Target, the RNA-binding protein SAMN04488025_12223 from Bacillota: MSYEKVKEAKSLLIGTKQTKKAIEQGKVQEVVVAQDADQHVISPVISMCRNRGIAVTYVDSMKELGKACGIEVGAATAAILKE

Starting antibody Fv, with the heavy chain (HC) and light chain (LC) each numbered sequentially: VH: QVQLQQSGPRLVRPSQTLSLTCAISGDSVTNSSASWNWIRQSPSRGLEWLGYTYLGDEWFNDYAVSVKSRITVNPDTSRNQFTLQLNSVTPEDTALYYCARTDSKGKIEYWGQGTLVTVSS VL: QSALTQPASVSGSPGQSITISCTGTSSDIGGNNLISWYQQHPDKAPKVLLYYVSKRPSGVSSRFSGSKSGNTASLTISGLQAEDQADYHCSSYDSESPYVFGGGTKLTVL

Predicted starting complex, target first:
Amino acid sequence: MSYEKVKEAKSLLIGTKQTKKAIEQGKVQEVVVAQDADQHVISPVISMCRNRGIAVTYVDSMKELGKACGIEVGAATAAILKE
Amino acid sequence: QVQLQQSGPRLVRPSQTLSLTCAISGDSVTNSSASWNWIRQSPSRGLEWLGYTYLGDEWFNDYAVSVKSRITVNPDTSRNQFTLQLNSVTPEDTALYYCARTDSKGKIEYWGQGTLVTVSS
Amino acid sequence: QSALTQPASVSGSPGQSITISCTGTSSDIGGNNLISWYQQHPDKAPKVLLYYVSKRPSGVSSRFSGSKSGNTASLTISGLQAEDQADYHCSSYDSESPYVFGGGTKLTVL
Repeated sequence: MSYEKVKEAKSLLIGTKQTKKAIEQGKVQEVVVAQDADQHVISPVISMCRNRGIAVTYVDSMKELGKACGIEVGAATAAILKE
Repeated sequence: QVQLQQSGPRLVRPSQTLSLTCAISGDSVTNSSASWNWIRQSPSRGLEWLGYTYLGDEWFNDYAVSVKSRITVNPDTSRNQFTLQLNSVTPEDTALYYCARTDSKGKIEYWGQGTLVTVSS
Repeated sequence: QSALTQPASVSGSPGQSITISCTGTSSDIGGNNLISWYQQHPDKAPKVLLYYVSKRPSGVSSRFSGSKSGNTASLTISGLQAEDQADYHCSSYDSESPYVFGGGTKLTVL
């Protein structure tokens, strides 16, 4: 359902380390998080978003999120960058 | 088997700092697949998660909004334990305090025995 | 901060099925599958029954099942047994708070 935001994003970062860095730099509009991911992987991203007022959208599958990002592997997080 | 053994005072005066310790056996506080929590329980508020720490790339902490200004959770790697400090307590902080280990799927699976802390003059 | 609402008590007879509800918002329940259920017997720490809405950890009876519809998560206990008499807590992990618990439900087995 919420995978369309990722598919339609003009500028996207994939992966937890890149997402954290982009959040710290103030570049992130929204983060999409796969809920079947390891909670230790997603929790810091969720916390950073909460503390900064960045919207978080949940999806149910790392596999489907990776597919929506155009990669051959699953993704735990994807950052939709500010225009 | 993972076991969590709590220690600390049962009576704390208002305005003081509540300090509790949770000793870990059968696991390490540095286990990257675990997070180390404090949770309390009272008749009026039920279960309340207070905060946790875990070691990812570096130590990570998060805290409940209701106590964020007063709480610290610290690991102690040399003693394989973690601690709670809750500053400026009031009688509303009277509760049964648990330490707990959460796994990588978000299950809070291992709980200490509980410490009933009374905040009273 | 949002709170999860559970009924204060429910009751059932041995062999019956009962359901305990946990109602929240779209952020903590409706759009969120990081939902768990805990069983707590008197003077004991809670024990996890379900996580991710409906998944059972190893060693938890298949009599415990979970579901979600709209902003309400449900725990169903089938084939009620005397040892099921306990308190039951729901929880969620969302972007507003890492762990939020319901107020708890006391189940009485008649």

Nothing was measured in the lab: every structure and every outcome below was a computational prediction.

## Design 1: LC 31 and 93

With LC glycine 31 to tyrosine and LC tyrosine 93 to leucine in place, the binder appeared to underperform the starting design in the prediction. Gly31 in CDR-L1 had grazed target Gln35 and Tyr58, and Tyr93 in CDR-L3 had hydrogen-bonded to target Ser43. Leucine cannot make that bond, but the variant could not be placed reliably on the target, so the cause stayed open. Neither substitution was kept.

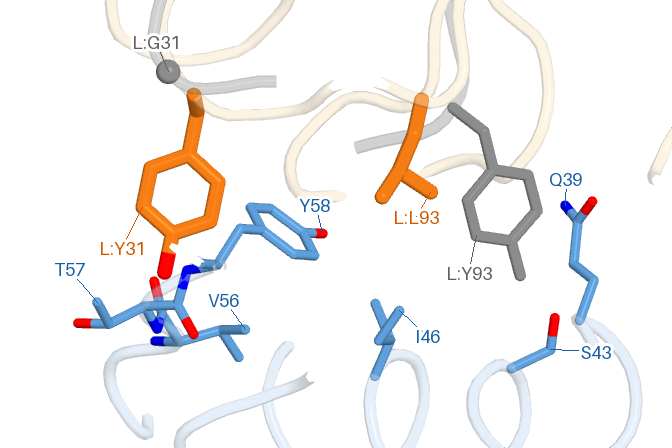
LC glycine 31 to tyrosine and tyrosine 93 to leucine, overlaid on the earlier pose, with old side chains gray, new ones orange and target residues, including Ser43, Ile46 and Tyr58, blue. Only one of the repeated predictions is pictured each time, with dashes for its possible hydrogen bonds; the text goes by what most predictions agree on, which may be fewer bonds.

## Design 2: HC 60 and 106

With HC phenylalanine 60 to histidine and HC glycine 106 to arginine, predicted binding weakened sharply. Phe60 in CDR-H2 had rested against target Pro44 and Ser47, and the backbone of Gly106 in CDR-H3 had hydrogen-bonded to target Gln39. A more polar ring or a crowding arginine could have been responsible, but there was no dependable model of the complex to check. Both were dropped.

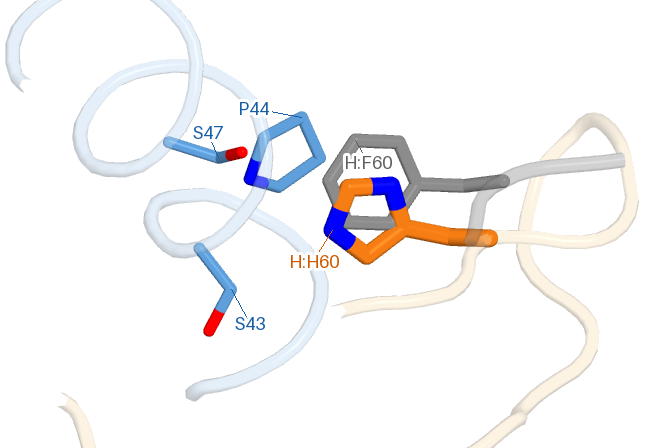
HC phenylalanine 60 to histidine, beside target Ser43, Pro44 and Ser47.

## Design 3: HC 60 and 104

The variant carrying HC phenylalanine 60 to leucine and HC serine 104 to histidine, modelled with the target, was seemingly a much weaker binder. It gave up the ring that lay on target Pro44 and Ser47, and enlarged a CDR-H3 residue whose backbone had bonded to that of target Gln39. Its binding position was uncertain, and neither substitution could be blamed alone. The starting design stayed.

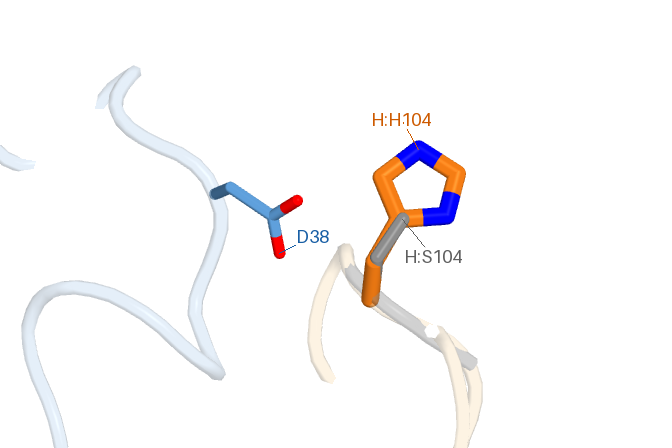
HC serine 104 to histidine, overlaid on the earlier pose, near target Asp38.

## Design 4: HC 54

With HC tyrosine 54 to leucine in place, the modelled binder appeared to match the starting design. Tyr54 in CDR-H2 had packed against target His40 and Pro44 and hydrogen-bonded to the His40 backbone. Leucine retained only the packing on His40, which suggested that the hydroxyl's bond was dispensable. The substitution was not adopted.

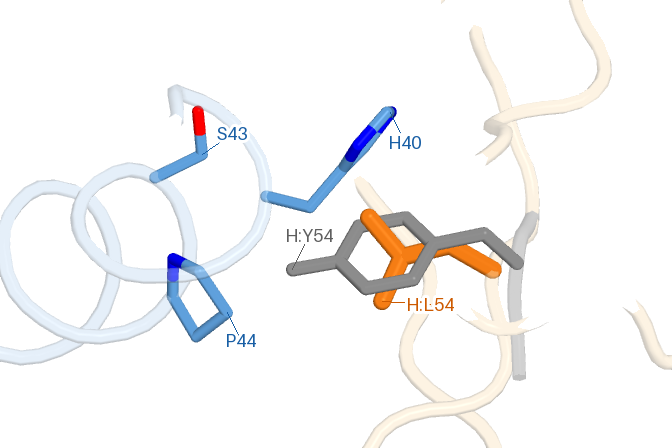
HC tyrosine 54 to leucine, with target His40, Ser43 and Pro44.

## Design 5: LC 99

With LC tyrosine 99 to phenylalanine, predicted binding held steady. Tyr99 in CDR-L3 had made no consistent contact with the target, and phenylalanine only brushed target Gln39. The hydroxyl probably contributed little, and with nothing gained by removing it, tyrosine stayed.

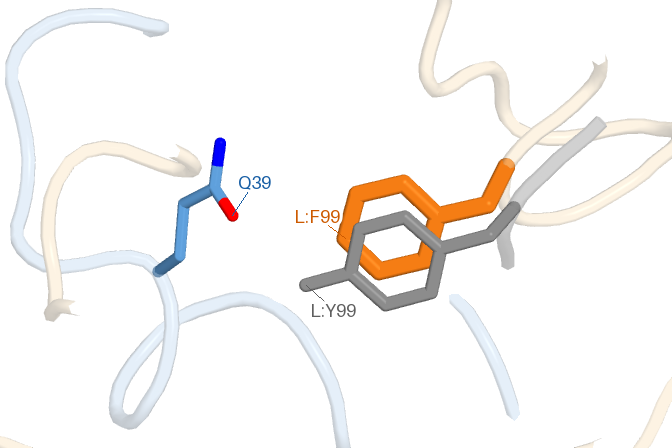
LC tyrosine 99 to phenylalanine, near target Gln39.

## Design 6: LC 31

The LC glycine 31 to leucine variant, modelled in complex with the target, was seemingly a stronger binder. Like glycine, leucine only skimmed target Gln35 and Tyr58, so the contacts did not explain the gain. Replacing a flexible glycine may have steadied CDR-L1. This became the best design so far.

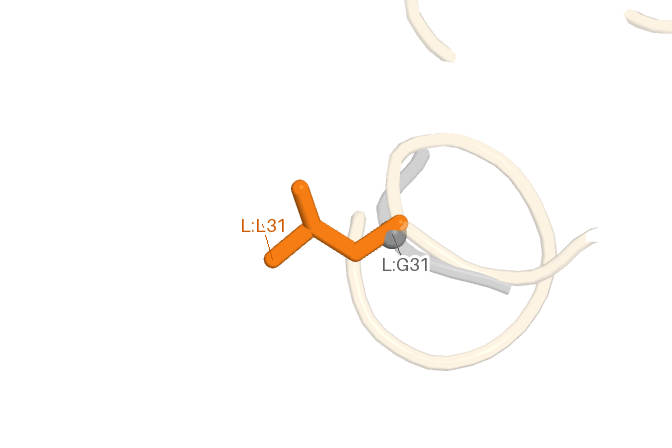
LC glycine 31 to leucine, with no target residue close enough to draw.

## Design 7: HC 56 and LC 32

With HC glycine 56 to asparagine and LC asparagine 32 to isoleucine in place, the binder was predicted to outbind the best design so far. In CDR-H2, Asn56 hydrogen-bonded to the backbone of target His40, where glycine had made no lasting contact. In CDR-L1, Ile32 traded a hydrogen bond to target Gln35 for packing against target Tyr58, whose ring suits a nonpolar neighbour.

Elsewhere, HC Ser35 gained a bond to target His40 and the LC Leu31 backbone gained one to target Gln35. LC Tyr93 lost its bond to target Ser43, and LC Ser95 lost contacts with target Val56 and Tyr58. Both substitutions were carried forward, though this design could not divide the credit.

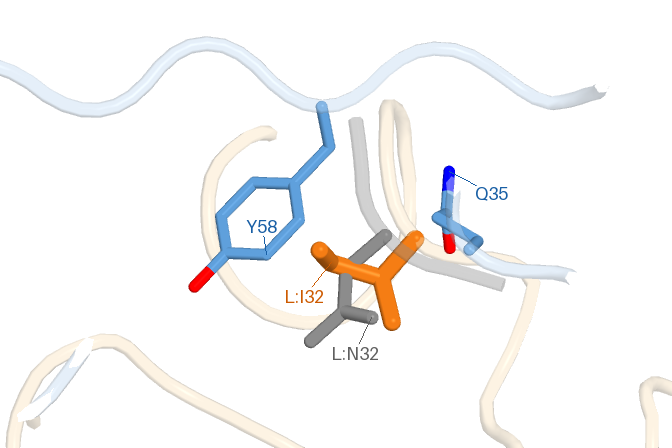
LC asparagine 32 to isoleucine, with target Gln35 and Tyr58.

## Design 8: LC 32

With LC isoleucine 32 to asparagine, a reversion that left HC Asn56 in place, predicted binding weakened. Asparagine recovered its hydrogen bond to target Gln35, and the bonds from LC Tyr93 and Ser95 returned, but position 32 no longer packed against target Tyr58. The LC Leu31 bond to target Gln35 and the LC Tyr93 packing on target Ile46 also went. This isolated a contribution from isoleucine, which was retained.

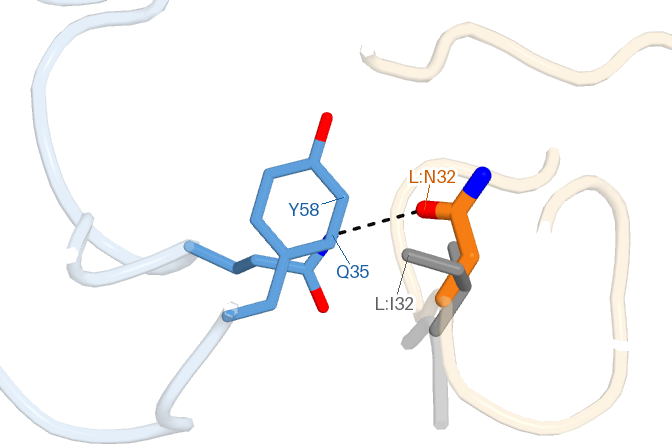
LC isoleucine 32 to asparagine, with target Gln35 and Tyr58.

## Design 9: HC 54 and LC 96

The variant with HC tyrosine 54 to leucine and LC glutamate 96 to lysine was, as modelled, seemingly no different as a binder. This time Leu54 lost tyrosine's hold on target His40 and merely grazed Pro44, while LC residue 96 in CDR-L3 stayed at the fringe of target Arg50. HC Ser35 also lost contacts with His40, but new ones, from HC Asp62 to target Ser47 and HC Ser104 to target Asp38, may have compensated. Neither substitution was kept.

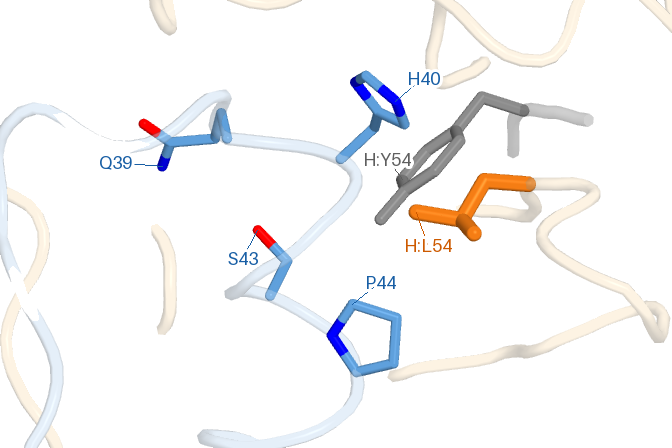
HC tyrosine 54 to leucine, with target Gln39, His40, Ser43 and Pro44.

## Design 10: LC 32

With LC isoleucine 32 to serine in place, the modelled binder appeared to underperform the best design so far. Serine made only glancing contact with target Gln35 and did not pack against Tyr58, although LC Tyr93 regained its bond to target Ser43. Two polar replacements had now fallen short, suggesting that nonpolar contact with Tyr58 was the useful feature. Isoleucine stayed.

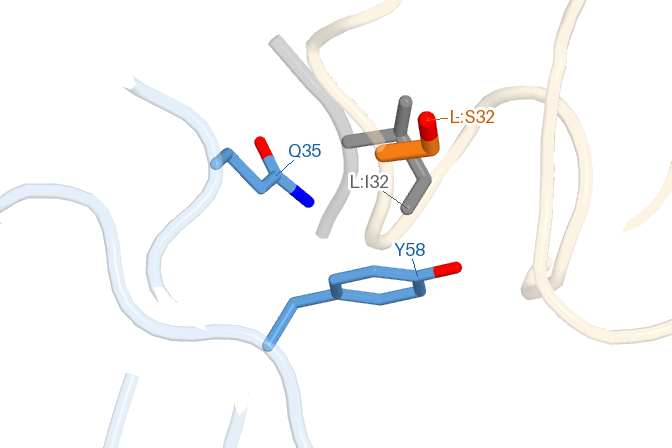
LC isoleucine 32 to serine, with target Gln35 and Tyr58.

## Design 11: LC 35

With LC isoleucine 35 to valine, computed binding held steady. Neither side chain at this CDR-L1 position engaged the target consistently, which probably made the lost carbon unimportant. A salt bridge appeared between HC Asp57 and target Lys17 without evident benefit, and valine was not adopted.

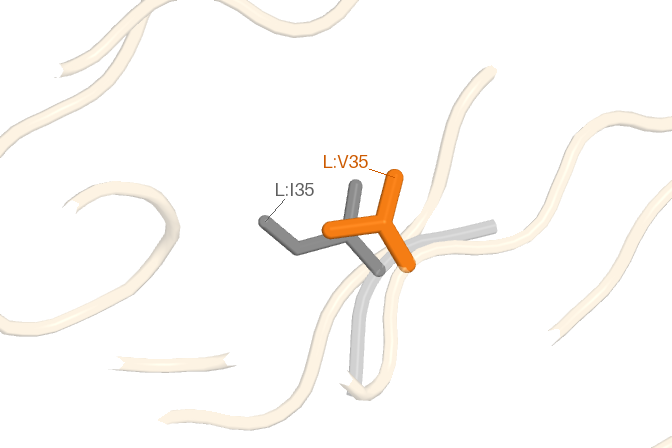
LC isoleucine 35 to valine, with no target residue near enough to show.

## Design 12: HC 54

The HC tyrosine 54 to asparagine variant, modelled with the target, was seemingly a weaker binder. Tyrosine's packing and hydrogen bond at target His40 shrank to a faint touch. HC Ser35 stopped packing there, and HC Tyr52 and Phe60 lost contacts with target Ser43, though others formed at Asp38, Gln39 and Ser47. Since leucine had been tolerated, the position seemed to prefer hydrophobic bulk to a small amide. Tyrosine was retained.

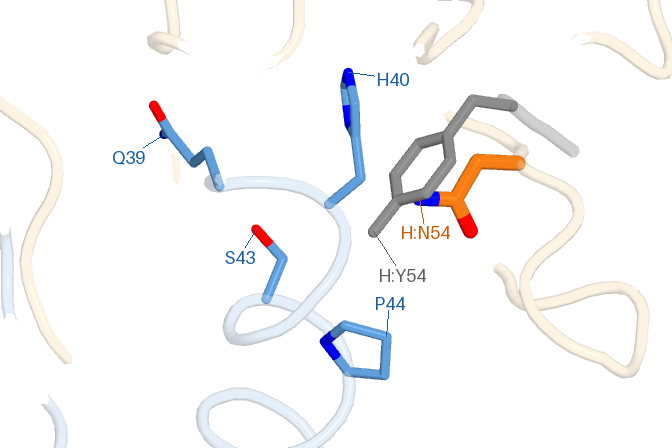
HC tyrosine 54 to asparagine, with target Gln39, His40, Ser43 and Pro44.

## Design 13: LC 96

With LC glutamate 96 to lysine in place, the binder was predicted to match the best design so far. Both residues made only marginal contact with target Arg50, and LC Asn33 gained a hydrogen bond to target Asp60. Tolerance of a charge reversal near an arginine suggested that this side chain's charge mattered little. Glutamate stayed.

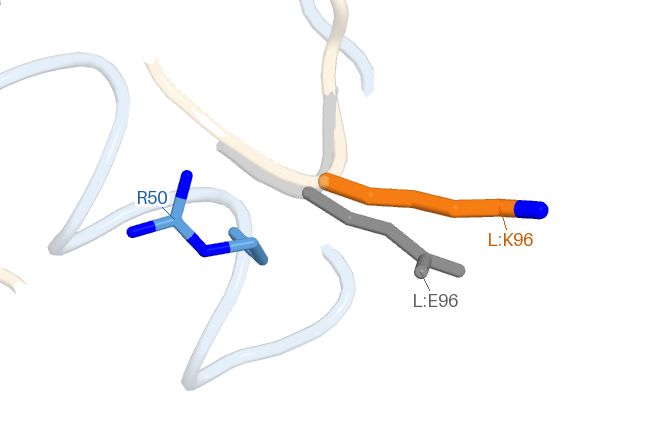
LC glutamate 96 to lysine, near target Arg50.

## Design 14: HC 54 and LC 52

With HC tyrosine 54 to proline and LC tyrosine 52 to isoleucine, predicted binding weakened greatly. HC Tyr54 had held target His40, while LC Tyr52 in CDR-L2 had lain against target Gln35 and Asp36 and bonded to the Asp60 backbone. Neither replacement kept a stable contact, and neighbouring HC contacts rearranged. Proline may also have distorted CDR-H2, but the two effects could not be separated. Both substitutions were discarded.

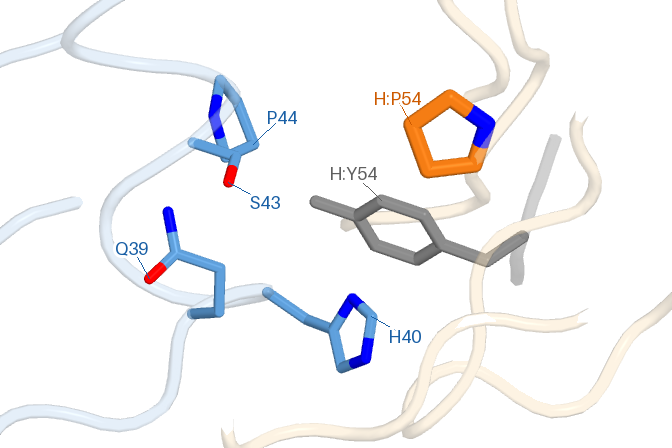
HC tyrosine 54 to proline, with target Gln39, His40, Ser43 and Pro44.

## Design 15: HC 31 and LC 97

The variant with HC asparagine 31 to serine and LC serine 97 to glutamate, modelled in the complex, was seemingly a stronger binder. HC residue 31 in CDR-H1 had no persistent target contact before or after, and LC residue 97 in CDR-L3 only brushed target Arg50 in both forms.

The new hydrogen bonds lay elsewhere: from the HC Lys105 backbone to target Gln39, from LC Tyr93 to target Ser43, and from the LC Glu96 backbone to Arg50. Glutamate's charge may have drawn the loop toward that arginine, but it formed no salt bridge, and neither substitution was tested alone. Both were carried forward.

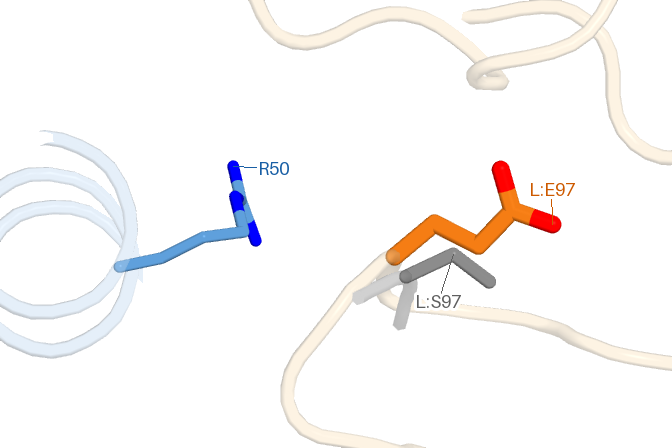
LC serine 97 to glutamate, near target Arg50.

## Design 16: LC 31

With LC leucine 31 to tryptophan in place, the modelled binder appeared to match the best design so far. Leucine had lightly touched target Gln35 and Tyr58, whereas tryptophan hydrogen-bonded to Gln35 through its backbone. The large ring found no packing partner on the target, perhaps explaining why it added nothing. Leucine stayed.

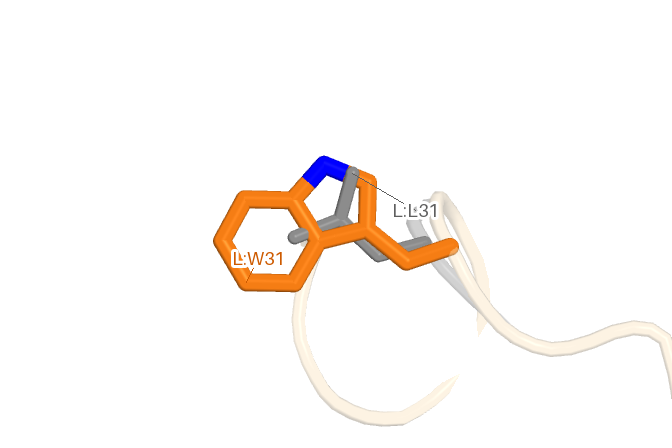
LC leucine 31 to tryptophan, with no target residue close enough to draw.

## Design 17: HC 54 and 104

With HC tyrosine 54 to histidine and HC serine 104 to tyrosine, predicted binding fell steeply. His54 still packed against target His40 but lost the bond to its backbone, while Tyr104 kept serine's contacts with target Asp38 and Gln39. HC Asn56 also lost its His40 bond, and HC Tyr52 and Phe60 lost contacts with target Ser43, although new bonds formed elsewhere. A shift in CDR-H2 was a possible cause, attributable to neither substitution alone. Both were dropped.

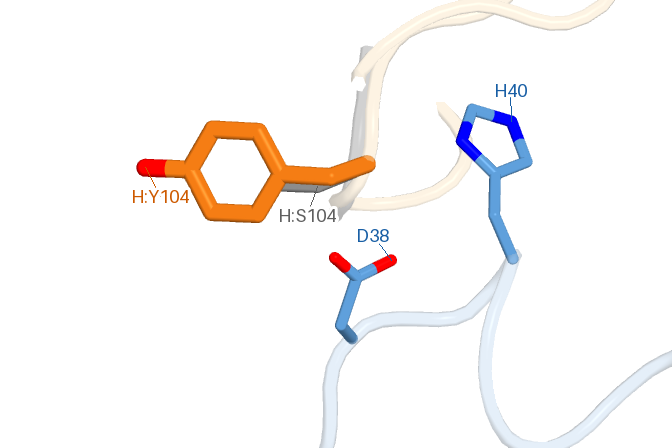
HC serine 104 to tyrosine, with target Asp38 and His40.

## Design 18: HC 103

The HC aspartate 103 to serine variant, modelled with the target, was seemingly a weaker binder. Asp103 in CDR-H3 had scarcely reached target His40, and serine made no regular contact. The bonds from HC Ser35 to His40 and from the HC Lys105 backbone to target Gln39 disappeared, while the HC Ser32 backbone gained one to His40. Aspartate may have helped indirectly by shaping the loop, and it was retained.

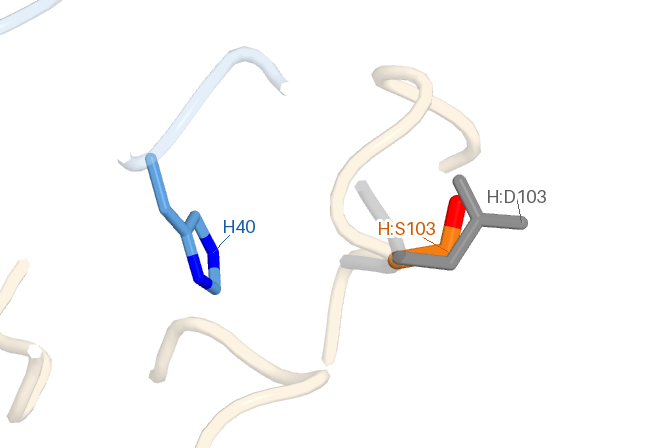
HC aspartate 103 to serine, near target His40.

## The final design

Design 15 was the best overall and was predicted to bind far better than the start. It carried HC asparagine 31 to serine, HC glycine 56 to asparagine, LC glycine 31 to leucine, LC asparagine 32 to isoleucine and LC serine 97 to glutamate, and its interface was modelled with confidence.

Final sequence: VH: QVQLQQSGPRLVRPSQTLSLTCAISGDSVTSSSASWNWIRQSPSRGLEWLGYTYLNDEWFNDYAVSVKSRITVNPDTSRNQFTLQLNSVTPEDTALYYCARTDSKGKIEYWGQGTLVTVSS VL: QSALTQPASVSGSPGQSITISCTGTSSDIGLINLISWYQQHPDKAPKVLLYYVSKRPSGVSSRFSGSKSGNTASLTISGLQAEDQADYHCSSYDSEEPYVFGGGTKLTVL

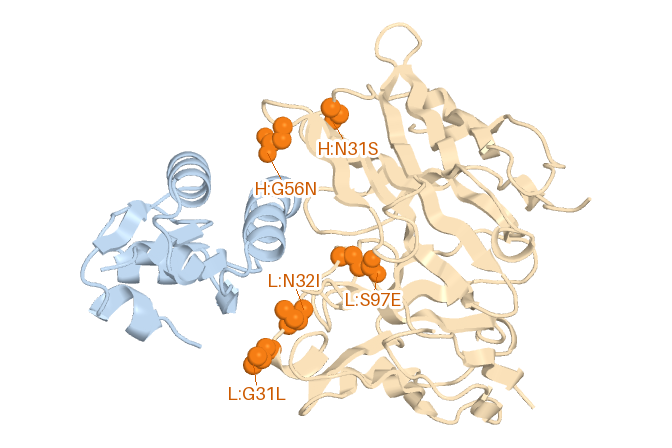
The whole final complex, with the target pale blue, the binder pale orange and side chains that differ from the start as orange spheres.

## What the predictions favored

The predictions favored a heavy chain that surrounded target His40 with Ser35, Asn56 and a sizeable hydrophobic side chain at 54, either tyrosine or leucine. Along the same target helix, HC Phe60 covered Ser43, Pro44 and Ser47, HC Tyr52 and LC Tyr93 hydrogen-bonded to Ser43, and HC Asp62 formed a salt bridge with Arg50. Backbone bonds tied CDR-H3 to target Gln39 and CDR-L3 to Arg50.

Around target Gln35, Tyr58 and Asp60, the clearest preference was for nonpolar isoleucine at LC 32 against Tyr58, with LC Asn33 and Tyr52 engaging the other two. Leucine beat glycine at LC 31, and tryptophan offered no more. LC Glu97 and HC Ser31 were supported only as a pair.

The single substitutions to avoid were small polar residues at LC 32, asparagine at HC 54 and serine in place of HC Asp103. All four of the largest predicted losses replaced an interface aromatic, HC Tyr54 or Phe60, alongside a second substitution, so the cautious course was to keep those rings and LC Tyr52, and to leave HC 104 and 106 small.